Client: My target is a bacterial DUF3310 domain-containing protein, with this sequence: MYESEDKMVSHPEHYMSKTGMEVIDVIEAFTDELKGVEATDTGNIIKYACRWKKKNGIQDLEKILWYTQHLIDHLKNIEEENK

The starting design is a 94-residue minibinder: MSLKEEYKKQLDALIEDRRKNAEKLMKEKKASKRVKRFVNRELDNFADYSLERMSKAKSEKKAKEALDYAKKLYEMNPDFGLDSGLYSGLDDDQ

Predicted complex (target, then binder):
């Protein structure tokens, strides 16, 4: 691994060091072929799932629910428009 | 000016405010090129979604709903995770 202390922002590194993967890697991997709301809502679901225990707890879980419902509503509107 | 036109004007301002705030944060956090590209993609997705929803609004009530959803999206993710540390170790550029 190539790394310099000056090029990195200080942060807890346990998730990055243990897996070699960061949250942005997961988001990019699973939203690369998505567009618009599908990409954004999926990315936010992933973000809050990865951080809730470390940051806002239940509030982050409630955000996951909100983004999931928002995505569902968006997809239902598309299905109605395509019929 | 109708209420729908007023809500659209507020939406345009909200979109611009979110872009300016994100640019400020990316500068303050010294975001990598990869993180900047990701955040800019998310800003574009936000603008495209919000404007499309507003353009499909057929009533003042629907236009207000479109604006309120954009406000909610912004409030729920104001910093794109830049303050949370989720992106800080992602600079793999030379």
């Amino acid at each position: 691994m190539y790394e310099s202390e000056d090029k990195m922002v200080s942060h807890p590194e346990h998730y990055m060091s243990k897996t070699g993967m960061e949250v942005i890697d997961v988001i990019e991997a699973f939203t690369d072929e998505l567009k618009g709301v599908e990409a954004t809502d999926t990315g936010n679901i992933i973000k809050y799932a990865c951080r809730w225990k470390k940051k806002n707890g239940i509030q982050d879980l409630e955000k996951i629910l909100w983004y999931t419902q928002h995505l569902i509503d968006h997809l239902k509107n598309i299905e109605e428009e395509n019929k | 000016m109708s209420l729908k036109e007023e809500y659209k004007k507020q939406l345009d301002a909200l979109i611009e405010d979110r872009r300016k705030n994100a640019e400020k944060l990316m500068k303050e956090k010294k975001a990598s090129k990869r993180v900047k590209r990701f955040v800019n993609r998310e800003l574009d997705n936000f603008a495209d979604y919000s404007l499309e929803r507003m353009s499909k609004a057929k009533s003042e009530k629907k236009a207000k709903e479109a604006l309120d959803y954009a406000k909610k999206l912004y409030e729920m993710n104001p910093d794109f995770g830049l303050d949370s540390g989720l992106y800080s170790g992602l600079d793999d550029d030379q």

How does it sit on the target?

Consultant: Mainly through its second and third helices. Along helix 2, binder R34 forms salt bridges with target D25 and E28, F38 rests against target I24 and I27, E42 hydrogen-bonds to target T40, and Y49 meets target V37 and H70. From helix 3, Y69, K72, L73 and M76 cover the target's K63, W66, Y67 and H70. The binder's trailing loop reaches target N44, K47 and I24. These structures and all the effects we discuss come from comparing computed models, with nothing measured.

Client: What happens with the binder mutations R53->F + N77->E?

Consultant: Computed binding is about unchanged. Position 53, on helix 2, has no stable target contact with either side chain. In the loop, E77 trades the hydrogen bond to target N44 for one to Y48 and a salt bridge with K47, while binder F38 gains contact with target E28. The new contacts bring no net benefit, so the starting design remains our reference.

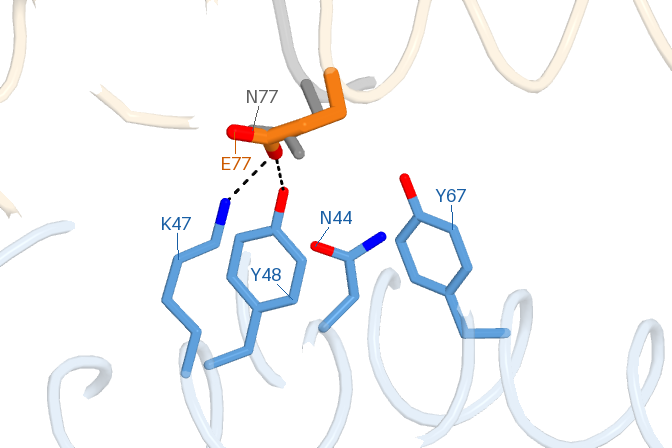
N77->E near target N44, K47, Y48 and Y67, with the old side chain gray, the new one orange and target residues blue. Each close-up shows one of several predicted models, with close polar atoms joined by dashes; the description keeps to bonds found in a majority of the models.

Client: And M76->W, in helix 3?

Consultant: It is predicted to impair binding. Methionine nestles against target K63, W66 and Y67, whereas the tryptophan variant cannot be placed reliably. A large, rigid ring may not fit where a flexible chain does.

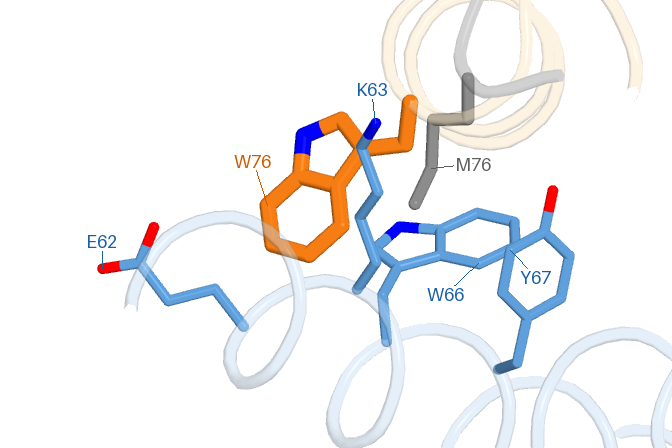
M76->W beside target E62, K63, W66 and Y67.

Client: What about L90->S, near the binder's tail?

Consultant: That variant is predicted to bind about as well as the reference. Leucine's hydrophobic contact with target I24 disappears, and serine only grazes target E22. The binder shifts and its Y69 stops packing against target H70, so those contacts appear dispensable.

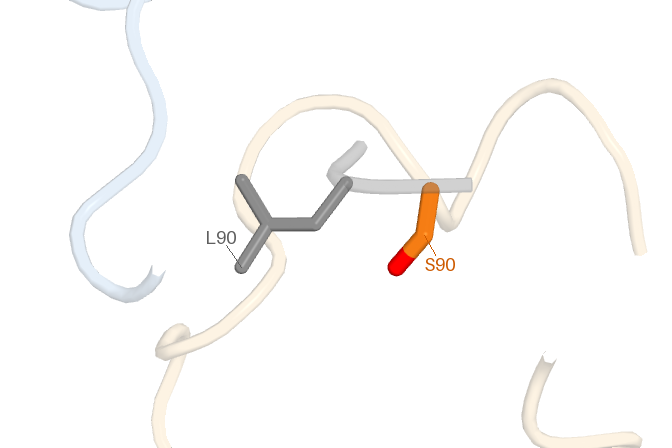
L90->S, with the old binder overlaid on the new pose.

Client: How does F80->V, in the loop, fare?

Consultant: Predicted binding holds level. Phenylalanine only brushes target K47 and valine has no lasting contact, so there is probably little to lose. Binder F38 again picks up target E28.

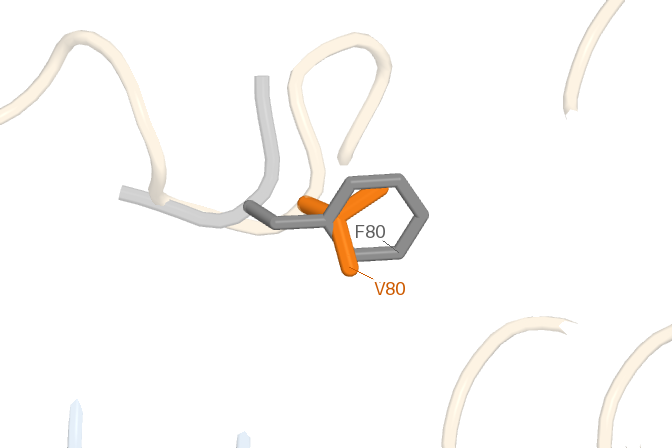
A close view of F80->V.

Client: What does N77->D + L90->N do?

Consultant: The pair is predicted to improve binding and becomes the reference. D77 exchanges the hydrogen bond to target N44 for a salt bridge with K47, a natural partner for its negative charge. N90 lets go of target I24, which binder R34 now contacts in a shifted pose. Neither mutation can take the credit alone, especially as E77 reaches the same lysine in a variant with no gain.

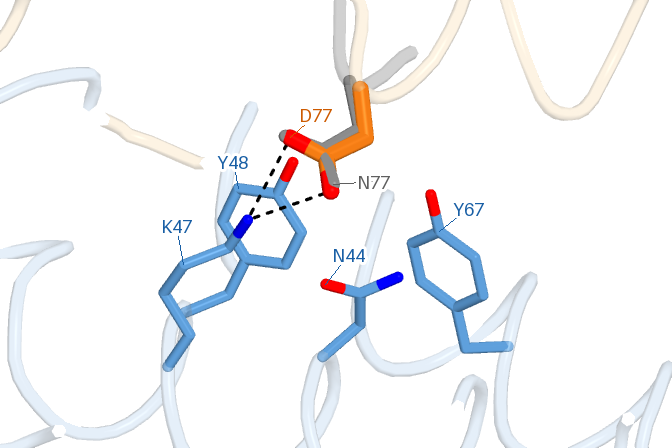
N77->D among target N44, K47, Y48 and Y67.

Client: And E42->Q + G89->E on that reference?

Consultant: Computed binding goes down. In the reference, E42 lies against target T40 and hydrogen-bonds to it, while loop residue G89 has no consistent partner. The variant has no dependable pose, so contacts cannot show which mutation is responsible.

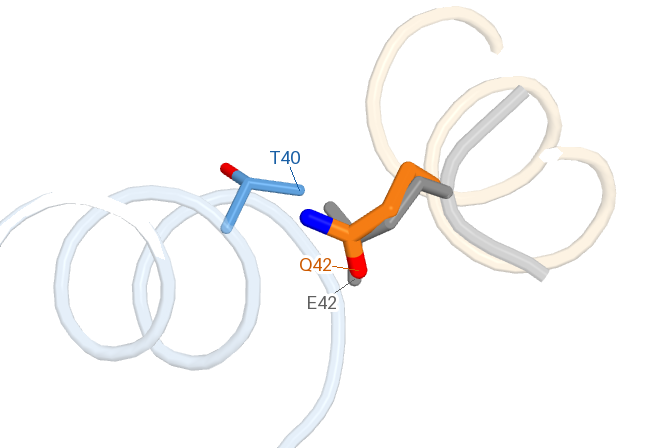
E42->Q next to target T40.

Client: What about Y69->D, in helix 3?

Consultant: This variant is predicted to bind far better, and it is the new reference. Tyrosine both leans on target H70 and hydrogen-bonds to it. Aspartate keeps the hydrogen bond without the ring, and binder L73 now reaches H70 too. A short, acidic side chain plausibly suits the histidine while leaving room for the leucine.

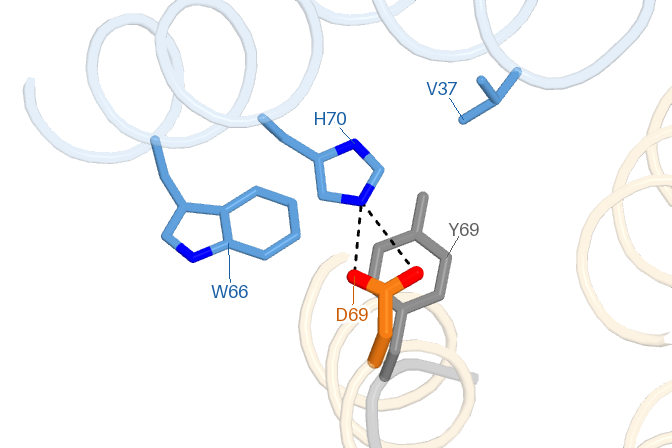
Y69->D with target V37, W66 and H70.

Client: How about M76->F + N90->Y?

Consultant: Computed binding drops sharply. F76 keeps contact with target W66 and adds a backbone hydrogen bond with Y48, but loses methionine's packing against K63 and Y67 as the binder moves. Y90 merely skims target H11, where asparagine has no steady contact. The lost packing is a likely cause, though the pair leaves each mutation's share open.

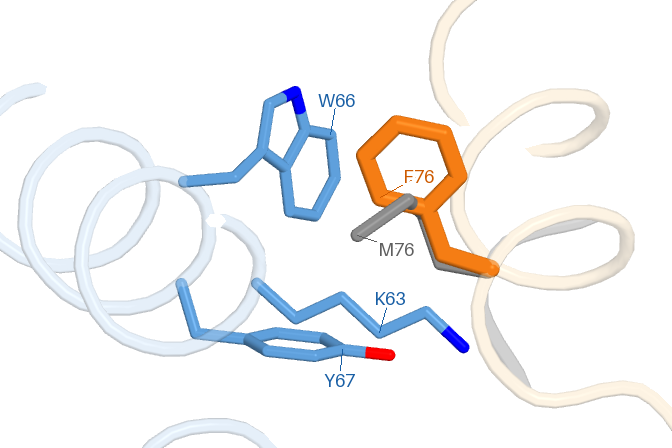
M76->F beside target K63, W66 and Y67.

Client: What comes of R34->D + N45->L, both in helix 2?

Consultant: Together they are predicted to impair binding. Aspartate forfeits the salt bridges to target D25 and E28 and hardly reaches I24; those acidic neighbors would be expected to repel it. L45 replaces asparagine's close fit against target G36 with glancing contacts to G36, A39 and T40. The pose also changes, and binder E42 and Y49 lose their packing against target T40 and H70, respectively.

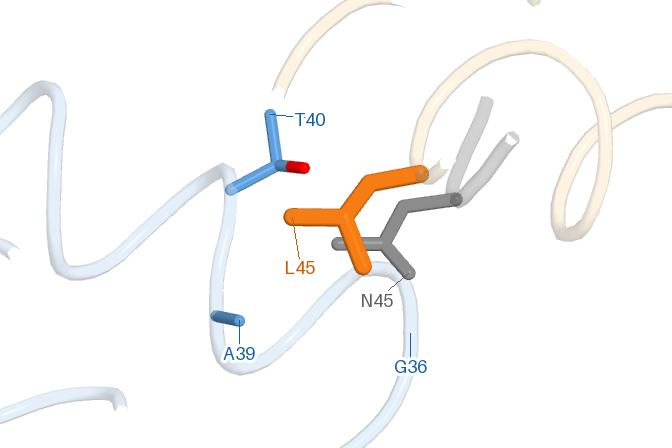
N45->L near target G36, A39 and T40.

Client: And D69->H + G85->N?

Consultant: That variant is predicted to bind worse. H69 hydrogen-bonds to target H70 and rests against it, much as tyrosine does, while the binder shifts and its L73 loses H70. In the loop, position 85 swaps a faint contact with target Y15 for faint ones with E13 and H14. This fits the idea that a ring at 69 crowds out L73, although N85 may contribute.

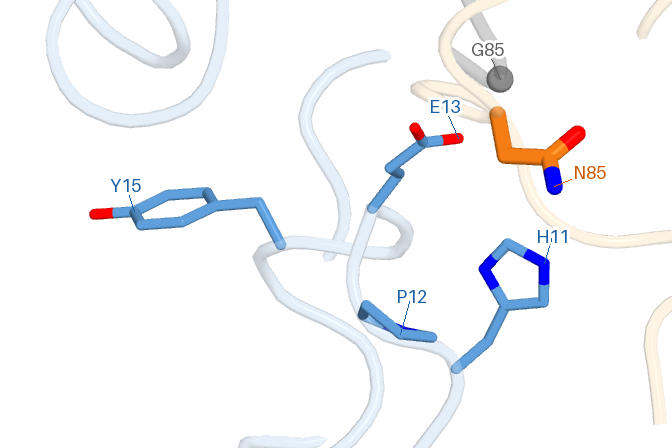
G85->N near target H11, P12, E13 and Y15.

Client: What is the effect of L86->Y, in the loop?

Consultant: There is no clear change in computed binding. Leucine lies against target Y15 and K47, and tyrosine against V23 and K47, apparently an even trade. The reference keeps leucine.

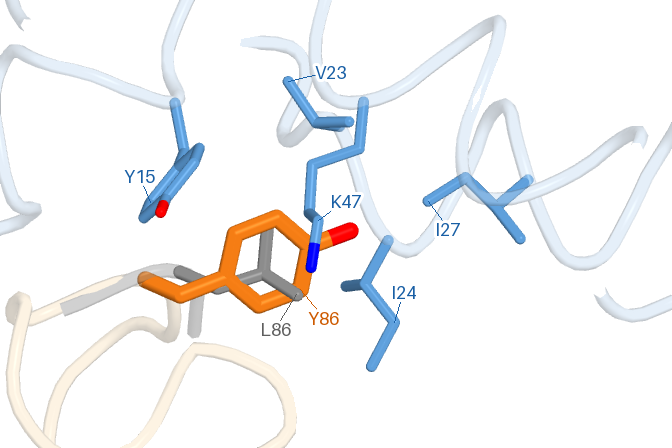
L86->Y with target Y15, V23, I24, I27 and K47.

Client: How does M76->A + S84->D compare?

Consultant: Predicted binding goes down. Alanine still touches target W66 but seems too short to pack against K63 and Y67. In the loop, S84 hydrogen-bonds to target Y15, R51 and K55; aspartate makes salt bridges with the basic pair and adds a backbone hydrogen bond with H14. That looks favorable, so suspicion falls on the alanine.

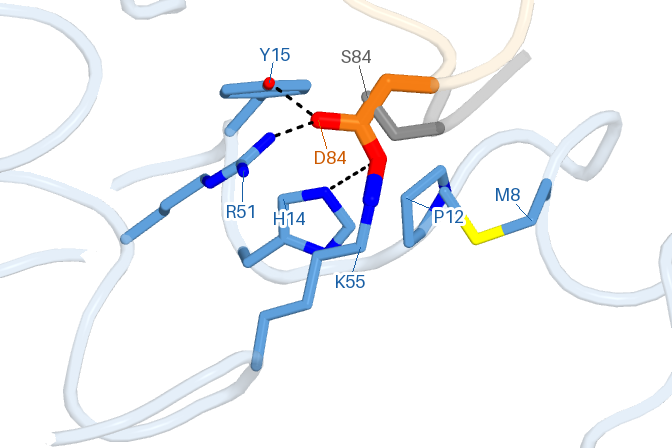
S84->D among target M8, P12, H14, Y15, R51 and K55.

Client: And F80->T?

Consultant: It is predicted to leave binding much the same. Threonine gives up the marginal contact with target K47. The pose shifts, costing binder E42 its packing against target T40 and binder S88 a hydrogen bond to target E22, with no evident penalty.

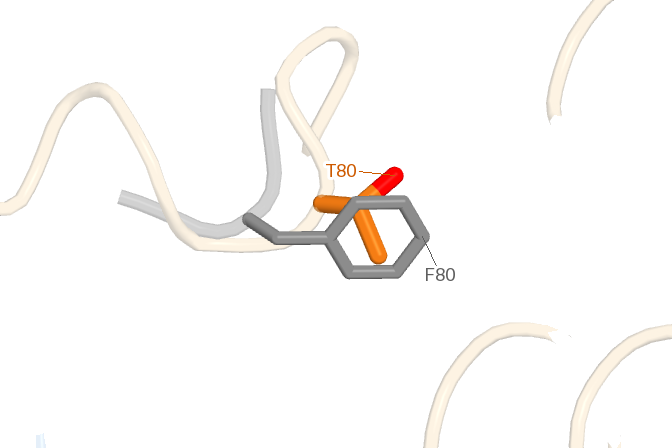
A close view of F80->T.

Client: What does M76->E do?

Consultant: The variant is predicted to bind worse. Glutamate still lies against target W66 and Y67, gains a backbone hydrogen bond with Y48, and replaces packing against K63 with a salt bridge. Stripping water from a charge beside aromatic rings may cost more than those bonds return.

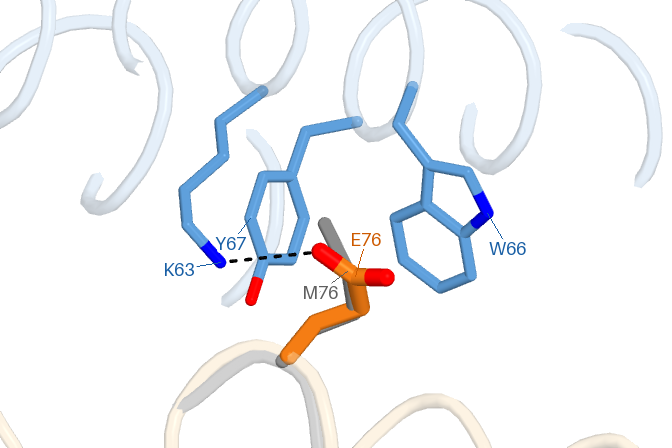
M76->E beside target K63, W66 and Y67.

Client: What about S84->D alone?

Consultant: Computed binding stays about level, so serine remains. The salt bridges to target R51 and K55 form again, but they replace existing hydrogen bonds, and binder S88 loses its bond to target E22. This points to M76->A as the source of the loss when the two are combined.

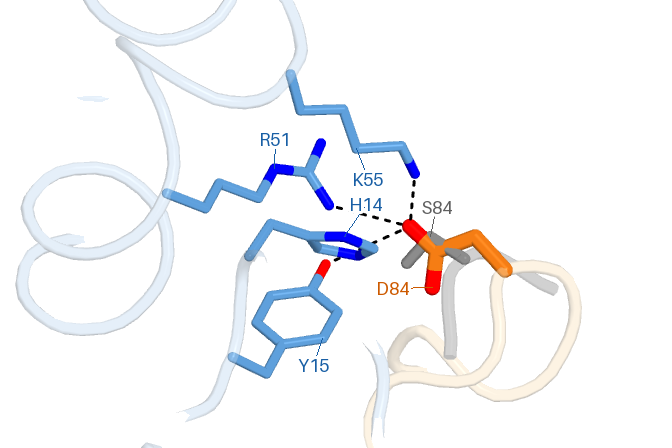
S84->D with target H14, Y15, R51 and K55.

Client: And L86->V?

Consultant: It is predicted to bind about equally well. The binder shifts, and the shorter valine gives up target Y15 and K47 without finding a replacement. Taken with the tyrosine variant, this suggests that packing at 86 contributes little.

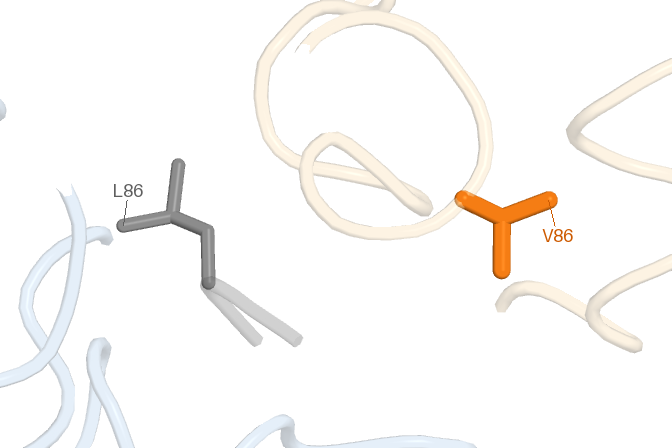
L86->V, with the old binder superimposed on the new pose.

Client: How does E42->Q fare by itself?

Consultant: Computed binding goes up, making this the reference. Glutamine stays against target T40 but drops the hydrogen bond. In the adjusted pose, binder R41 contacts target D32 and hydrogen-bonds to its backbone, while binder Y49 reaches target G36. Removing a negative charge may let helix 2 settle against this acidic stretch. The earlier paired loss now points toward G89->E, though that variant also has tyrosine at 69.

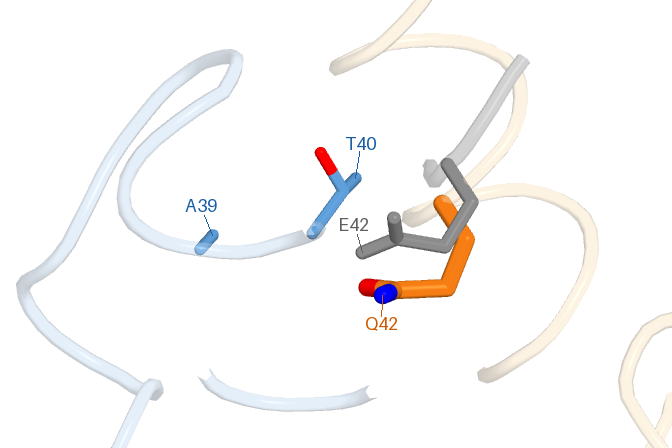
E42->Q next to target A39 and T40.

Client: And M76->F by itself?

Consultant: It is predicted to impair binding. Phenylalanine meets target W66 and Y67 but loses both the packing and the backbone hydrogen bond with K63. The binder moves, and a new contact between its D77 and target N44 does not compensate. The ring seems unable to follow this surface as methionine does.

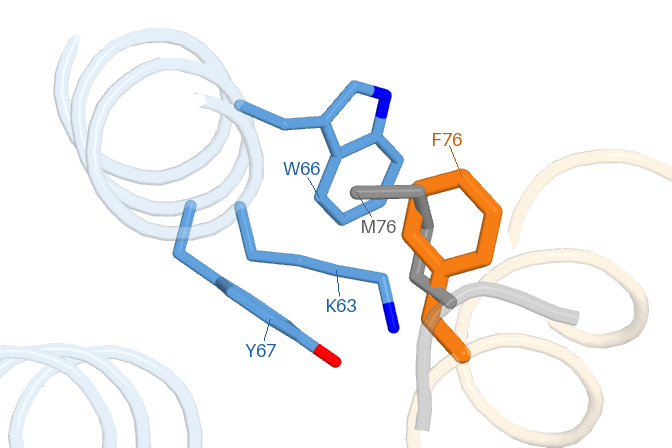
M76->F with target K63, W66 and Y67.

Client: Which design is best overall?

Consultant: The one carrying E42->Q + Y69->D + N77->D + L90->N. It has a confidently modelled interface and is predicted to bind far better than the start. Its sequence is: MSLKEEYKKQLDALIEDRRKNAEKLMKEKKASKRVKRFVNRQLDNFADYSLERMSKAKSEKKAKEALDDAKKLYEMDPDFGLDSGLYSGNDDDQ

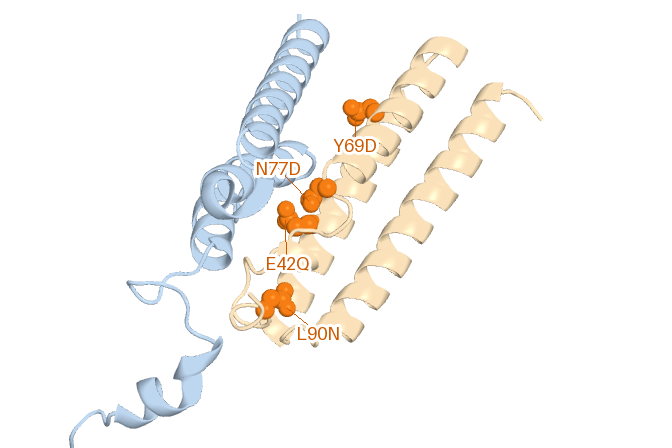
The whole final complex, with the target pale blue, the binder pale orange and the side chains that differ from the start as orange spheres.

Client: So what does this target want from a binder?

Consultant: On helix 3, the predictions favor a flexible, nonpolar methionine at 76, spanning target K63, W66 and Y67. They also favor a small aspartate at 69, which hydrogen-bonds to target H70 with binder L73 packed alongside.

On helix 2, they favor neutral glutamine at 42 against target T40, and keeping R34 by target D25 and E28 together with N45 at target G36. Aromatic F38 and Y49 and basic R41 also line the modelled interface, though no variant tests them. In the loop, aspartate at 77 facing target K47 is favored jointly with asparagine at 90, while 80, 84 and 86 tolerate the substitutions tried.

The predictions argue against aromatic, tiny or acidic side chains at 76 and rings at 69, and less certainly against acids at 34 and 89. An added salt bridge does not by itself promise better computed binding, particularly where it displaces close nonpolar packing.